# Shaping a minibinder against a PilZ domain protein

The target is a PilZ domain-containing protein from Novosphingobium. The binding site combines one face of a helix with the loops beside it, and the binder is a helical miniprotein of 86 residues.

Target sequence: MNRPFLQRRSRRQPVSLAAQCRTANGLRDQGEISDITAEGCCLRVTGLFFRVGMRLVIRPQGLEGLTGIVRWVSGNCAGVEFDCPLYTPVVDHLVRLHATFTPEWRAVG

Starting binder: MSEEEREFERFMRQLLFLLREMRRRARERGISERAIELAREFLEELREDPSEENARRLLRKYLRRIRRGPDELVRYFLRSIAAAVR

Predicted structure:
Amino acid sequence: MNRPFLQRRSRRQPVSLAAQCRTANGLRDQGEISDITAEGCCLRVTGLFFRVGMRLVIRPQGLEGLTGIVRWVSGNCAGVEFDCPLYTPVVDHLVRLHATFTPEWRAVG
Amino acid sequence: MSEEEREFERFMRQLLFLLREMRRRARERGISERAIELAREFLEELREDPSEENARRLLRKYLRRIRRGPDELVRYFLRSIAAAVR
Repeated sequence: MNRPFLQRRSRRQPVSLAAQCRTANGLRDQGEISDITAEGCCLRVTGLFFRVGMRLVIRPQGLEGLTGIVRWVSGNCAGVEFDCPLYTPVVDHLVRLHATFTPEWRAVG
Repeated sequence: MSEEEREFERFMRQLLFLLREMRRRARERGISERAIELAREFLEELREDPSEENARRLLRKYLRRIRRGPDELVRYFLRSIAAAVR
């Protein structure tokens, strides 16, 4: 597929970014963004069940709300495609700004 | 208003939003308030002329005024933006 803005090799950038989400029906949940790209993110939730095609507003800690559509569901994660792509420098910086040392932070080769 | 101009304004808004988040976390990250202010000035000047040539000029202008080490996240912020301007 042609990506006129960026030729990404589908690299996901791991992140630990707390987020609130809200469905079009007004249901809310607490969640966490676990990886992010300019086009979307993986959102883990605690209580909501998502379906493909649901519209969401995702509000990461300290950021404005991001609108998008659930494109896939896998376990407790929903893959969300943003309505408008994020600017790539924003994504790169979010990852760096929210990088923390956690138990899952390991040396990998 | 062209779609390209609308997209640019949306990206600029995202950058300004992220700069506020950097300011909120500045104490824990050791980022100086001066570096944040310089980054804001960079964005304002870039918004006035978002050409690749101006982005390179602004990058050189502002990087020499932002210290390495404690403010490296801000330096990275500016480099990433300048690299993305076509």

The target's helix presents Pro89, Val90, His93, Leu94, Arg96, Leu97 and His98, while its loops supply Gln61 through Glu64, Cys84, Leu86 and Tyr87. The binder meets this surface with its helices 1 and 4.

All structures and binding effects here are computed, and only experiments could confirm them. Each round makes one or more swaps in the incumbent, the best design so far, and compares the result with it.

## The target helix and the Gln61–Glu64 loop

Round 1, E21Y, gives a predicted gain. The binder's Glu21, on helix 1, lies against the target's Gly62 and Leu97. Tyrosine keeps both, reaches Gln61 and His98, and hydrogen-bonds to each, although the binder's Met22 and Arg25 give up some contact nearby. A broad ring with a polar tip seems well suited to bridging the target's loop and helix. E21Y is carried forward.

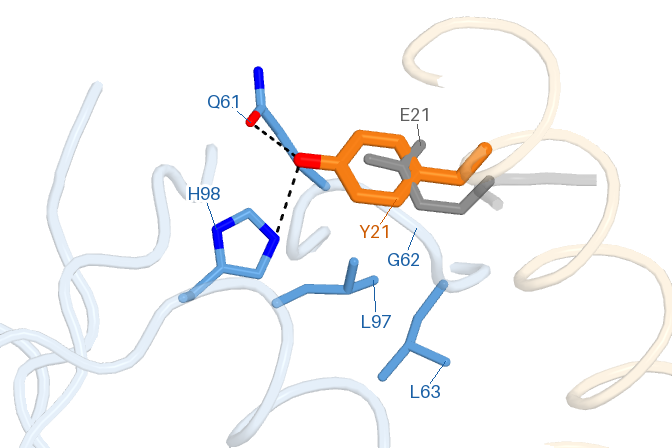
E21Y near the target's Gln61, Gly62, Leu97 and His98, with the old side chain gray, the new one orange and target residues blue. In every panel, a dashed line is a polar contact in that particular model; the text goes by what most predictions agree on, which may be fewer bonds.

In round 2, R13E is predicted to destabilize the complex severely. Arg13, on the binder's helix 1, forms a salt bridge with the target's Glu64, whereas glutamate finds no lasting partner. Reversing the charge probably replaces attraction with repulsion. Arg13 stays.

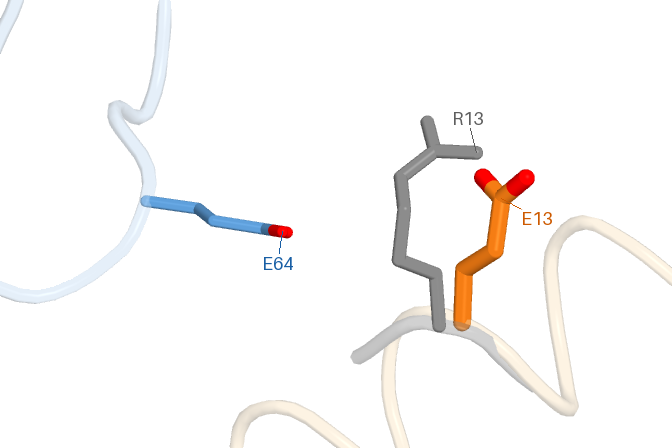
R13E beside the target's Glu64.

Round 3 tries L73E on helix 4, for a predicted gain. Leucine rests against the target's His93 and Arg96; glutamate touches Leu97 instead, and the binder's Arg29 loses its hydrogen bond to the Leu97 backbone. An acid might suit the neighborhood of Arg96, but no salt bridge appears, so the contacts leave the gain unexplained. L73E joins the incumbent.

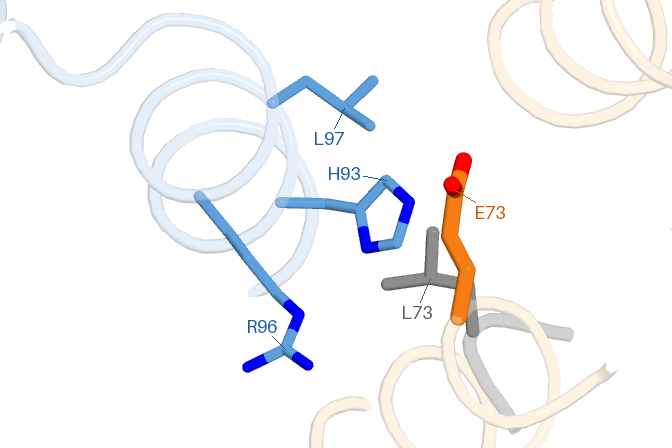
L73E with the target's His93, Arg96 and Leu97.

## The loops around Glu64 and Tyr87

Q14L, in round 4, brings a large predicted loss. Gln14, on the binder's helix 1, lies against the target's Leu86 and hydrogen-bonds to the backbone of Tyr87. With leucine, the binder can no longer be placed reliably. Leucine is similar in size but has no amide, which suggests that the hydrogen bond helps locate the helix. The swap is dropped.

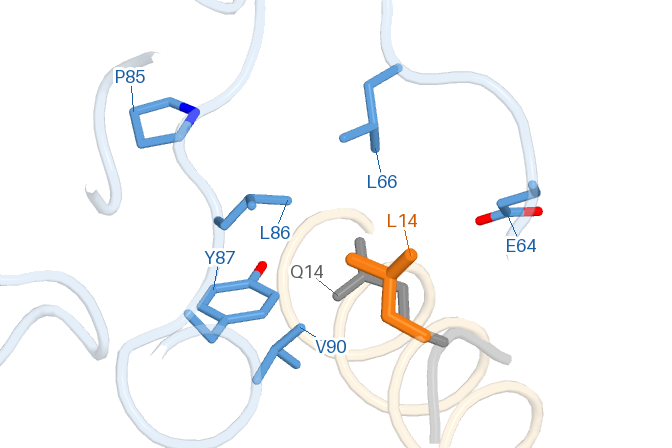
Q14L near the target's Leu86, Tyr87 and Val90.

Round 5 tests R10Q, and the result is a predicted loss. Glutamine preserves this helix 1 position's contact with the target's Cys84 and adds a hydrogen bond to the Pro85 backbone. Elsewhere, the binder's Glu7 pairs with the target's Arg3, and the binder's Arg86 meets the target's Leu6. These additions do not explain the result, and they show that extra contacts need not improve a design. Arg10 is retained.

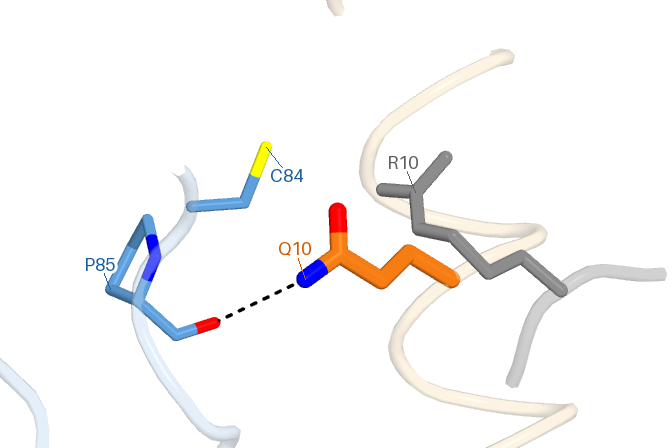
R10Q beside the target's Cys84 and Pro85.

In round 6, R13Y+Q14Y is predicted to destabilize the complex greatly. The pair replaces both the residue that salt-bridges to the target's Glu64 and the one that hydrogen-bonds to Tyr87, and no dependable binding arrangement emerges. Lost polar bonds or added bulk could be responsible, and the blame cannot be divided between the swaps. Neither is kept.

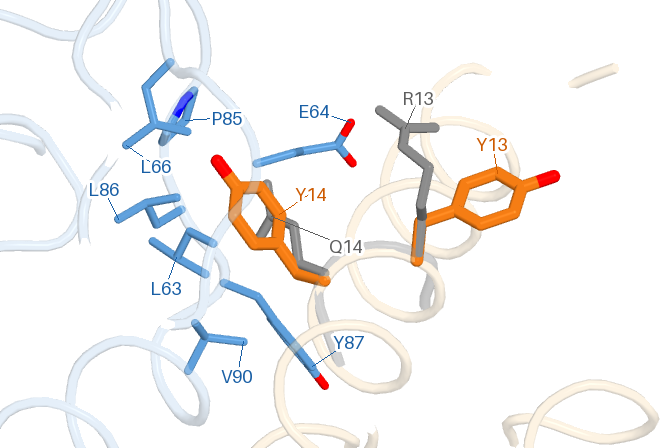
R13Y+Q14Y laid onto the earlier design's pose, near the target's Glu64, Leu86 and Tyr87.

R13N follows in round 7 and yields a predicted loss. Asparagine is short and neutral, and it gives up the salt bridge to the target's Glu64 without settling against anything else. The setback is smaller than with glutamate, consistent with the idea that removing an attraction costs less than reversing it. The incumbent stands.

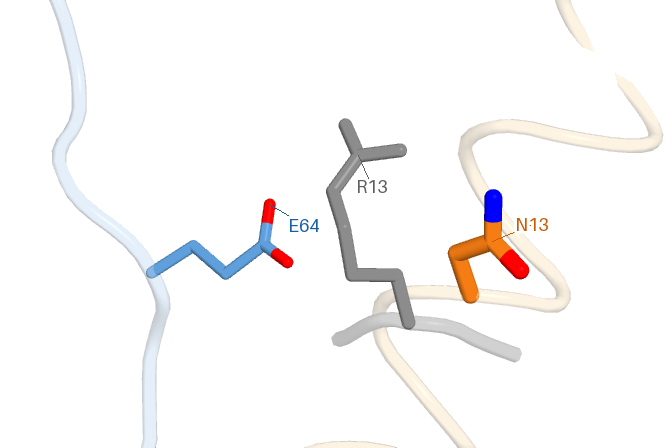
R13N beside the target's Glu64.

Round 8, F11L, produces a large predicted loss. Phe11, on the binder's helix 1, leans on the target's Tyr87, and with leucine the binder's placement becomes uncertain. The shorter, branched side chain may be unable to cover the tyrosine ring as well. F11L is discarded.

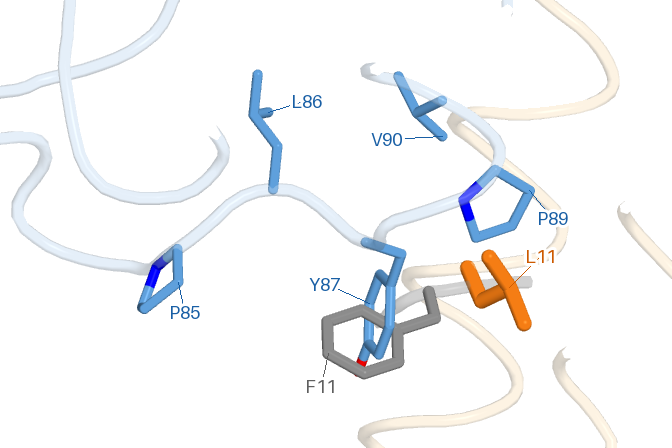
F11L near the target's Leu86, Tyr87 and Pro89.

In round 9, F11R+F77L is predicted to stabilize the complex. The binder's Arg11 maintains the contact with the target's Tyr87, and Leu77 on helix 4 maintains the one with His93. The binder's Tyr21 also picks up the target's Leu94, while Glu73 lets go of Leu97.

Arginine, like phenylalanine and unlike leucine, offers a flat group at some distance from the backbone, which may suit a neighboring ring. Neither swap is tested alone, however, so the credit belongs to the pair. Both enter the incumbent.

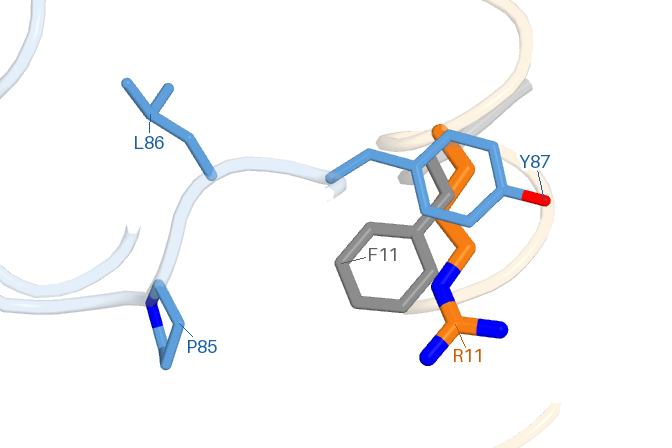
The F11R swap with the target's Pro85, Leu86 and Tyr87.

## Helix 4 and the neighboring loops

Round 10, V85I, leaves predicted binding about the same. At this helix 4 position, valine and isoleucine both merely graze the target's Tyr87. The extra carbon apparently finds little to cover, and Val85 remains.

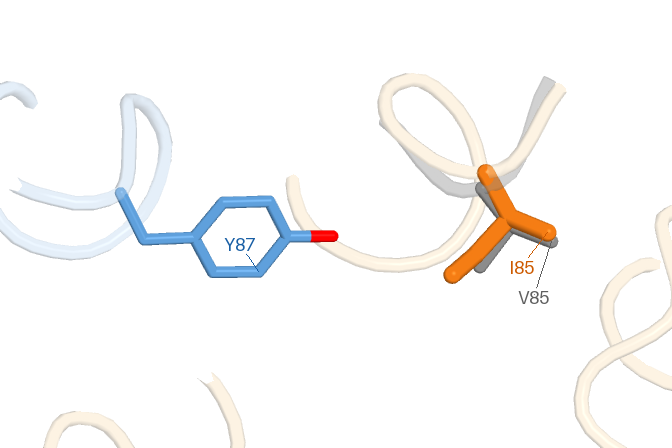
V85I beside the target's Tyr87.

E72Y, in round 11, makes no appreciable predicted difference. Glu72, on the binder's helix 4, has no consistent partner on the target, and tyrosine only brushes Arg96. The position is probably too peripheral for a ring to contribute much. The incumbent is unchanged.

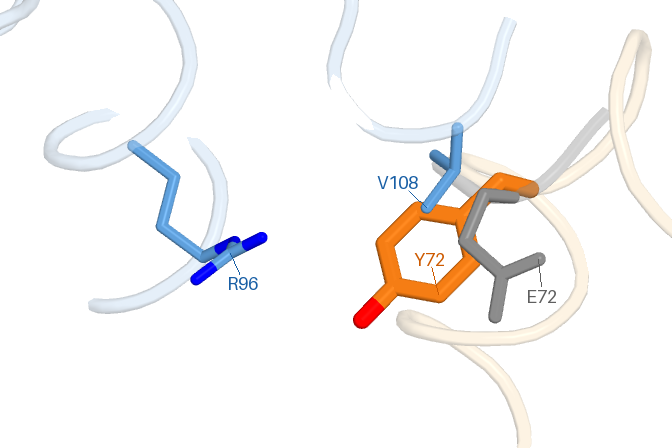
E72Y with the target's Arg96 and Val108.

Round 12 combines R13A+Q14R, for a large predicted loss. Alanine abandons the salt bridge to the target's Glu64. Arginine at position 14 loses the hydrogen bond to Tyr87 and only skims Leu63 through Leu66, Leu86 and Val90. The binder's Arg10 also leaves the target's Cys84.

New contacts do form, from the binder's Phe17 to the target's Gly62 and from its Glu72 and Glu73 to the target's Trp105, but they apparently cannot compensate. Moving the positive charge one position along does not reproduce the original pairing, and both swaps are dropped.

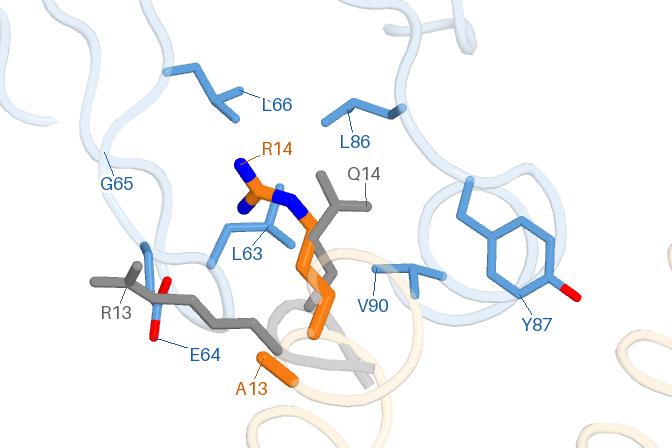
R13A+Q14R near the target's Leu63, Glu64, Leu86 and Tyr87.

In round 13, Y76R is predicted to be roughly neutral. Both side chains reach from helix 4 to lie against the target's Arg96, although arginine brings a like charge close to it. Retained contact may offset the repulsion, or solvent may screen the charges. With no clear advantage to the swap, Tyr76 stays.

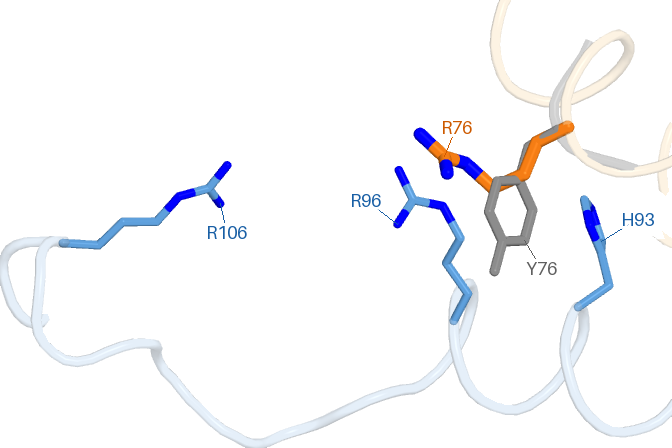
Y76R with the target's His93, Arg96 and Arg106.

## Along helix 1

Round 14, L15Y, is predicted to destabilize the complex sharply. The binder's Leu15 nestles against the target's Tyr87 and Val90, whereas the tyrosine variant yields no trustworthy model of the complex. A larger, rigid side chain ending in a hydroxyl probably fits poorly in this largely nonpolar spot. Leu15 is retained.

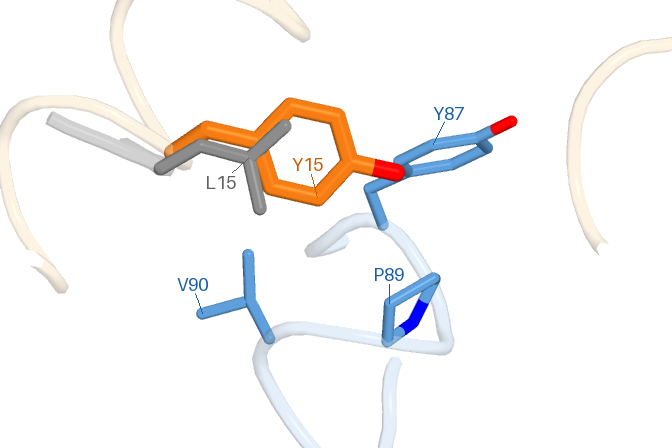
L15Y near the target's Tyr87, Pro89 and Val90.

Y21M, in round 15, gives a large predicted loss. Methionine still reaches the target's Leu94, Leu97 and His98, but it loses the loop residues Gln61 and Gly62 and the hydrogen bond to His98. Nonpolar contact with the helix alone appears insufficient, supporting the view from round 1 that tyrosine helps by spanning loop and helix. Tyr21 stays.

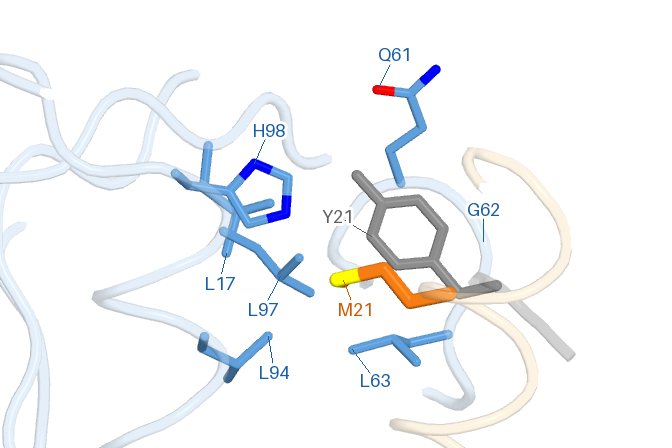
Y21M among the target's Gln61, Gly62, Leu94, Leu97 and His98.

Round 16 tries Q14D, which is predicted to destabilize the complex strongly. Aspartate makes only glancing contact with the target's Pro85 through Tyr87 and Val90. The backbone hydrogen bond disappears, as does the salt bridge between the binder's Arg13 and the target's Glu64. Taken with Q14L, this suggests that neither similar size nor polarity is enough: the position seems to need glutamine's reach together with its neutral amide. The swap is dropped.

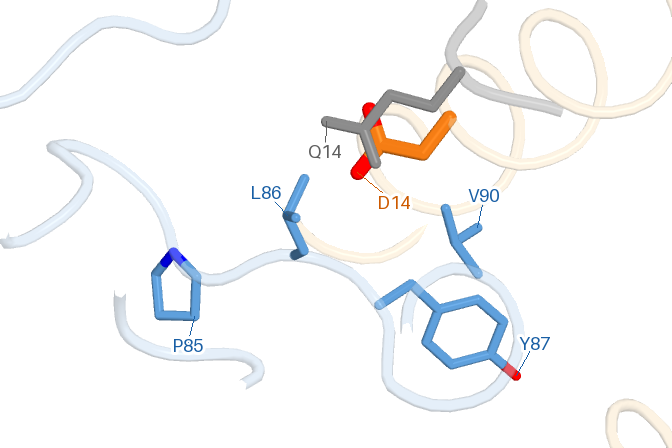
Q14D beside the target's Pro85, Leu86, Tyr87 and Val90.

A predicted loss comes from L15F in round 17. Phenylalanine still touches the target's Tyr87 and Val90, but the binder shifts. Its Gln14, Tyr21 and Met22 gain the target's Val90, Leu17 and Leu97, respectively, while its Arg10, Phe17 and Tyr21 lose the target's Cys84, Glu64 and Gln61. The ring seems to be accommodated only by moving the helix, and the hydroxyl may explain why tyrosine fares worse still. Leu15 remains.

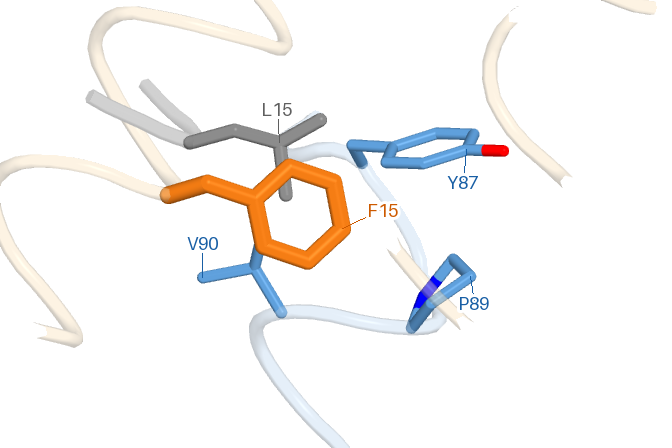
L15F near the target's Tyr87, Pro89 and Val90.

In round 18, R25H is predicted to destabilize the complex. The binder's Arg25 only lightly meets the target's Leu97 and His98, and the shorter histidine holds no contact. The binder's Tyr21 loses the target's Leu94, while Glu73 gains contact and a hydrogen bond with His93. Arg25 may help indirectly by supporting Tyr21, though the contacts do not settle this. The incumbent is kept.

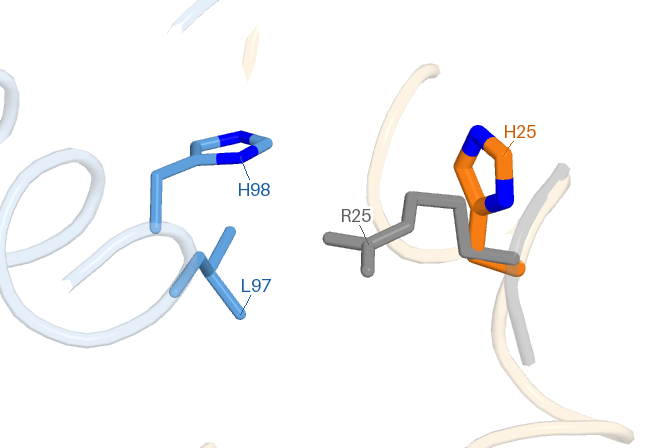
R25H beside the target's Leu97 and His98.

## The assembled interface

The best design is the incumbent from round 9, carrying F11R+E21Y+L73E+F77L. It shows a large predicted gain over the start, and its interface is modelled with confidence.

Final binder: MSEEEREFERRMRQLLFLLRYMRRRARERGISERAIELAREFLEELREDPSEENARRLLRKYLRRIRRGPDEEVRYLLRSIAAAVR

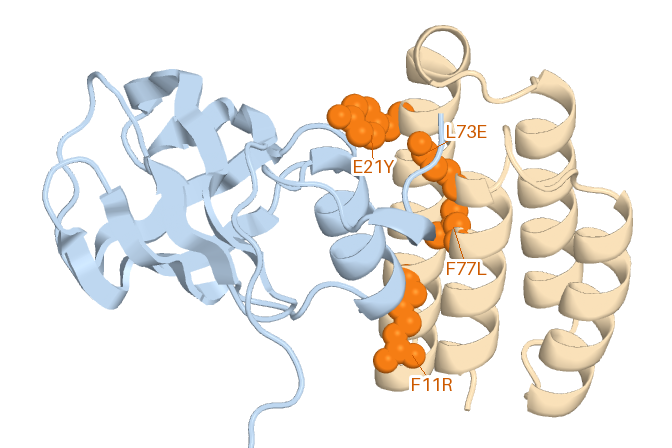
The whole final complex, with the target pale blue, the binder pale orange and side chains that differ from the start as orange spheres.

## What this target wants

The predictions favor an interface carried mainly by the binder's helix 1. They call for arginine at position 13 to pair with the target's Glu64, glutamine at 14 to bond with the Tyr87 backbone, and a compact leucine at 15 against Tyr87 and Val90. At 21 they favor tyrosine, which spans the target's loop and helix and hydrogen-bonds to His98.

At position 11, a far-reaching side chain with a flat end appears to suit the target's Tyr87, with arginine tested only alongside Leu77. Arginine is also preferred over the alternatives tried at 10 and 25. The binder's Phe17, Leu18 and Met22 cover the target's Leu63, His93 and Leu94, but their importance is untested.

On helix 4, the predictions favor glutamate at 73, for reasons that remain unclear. Leu77 meets the target's His93, and the small, untested Ser80 and Ala84 sit against Pro89. The swaps tried at binder positions 72, 76 and 85 make little predicted difference.

The predictions argue against removing or reversing the charge at 13, replacing the amide at 14, putting a ring at 15, or using leucine at 11 or methionine at 21. Above all, they favor keeping the well-placed polar bonds to this target's loops, since new contacts elsewhere repeatedly fail to make up for losing them.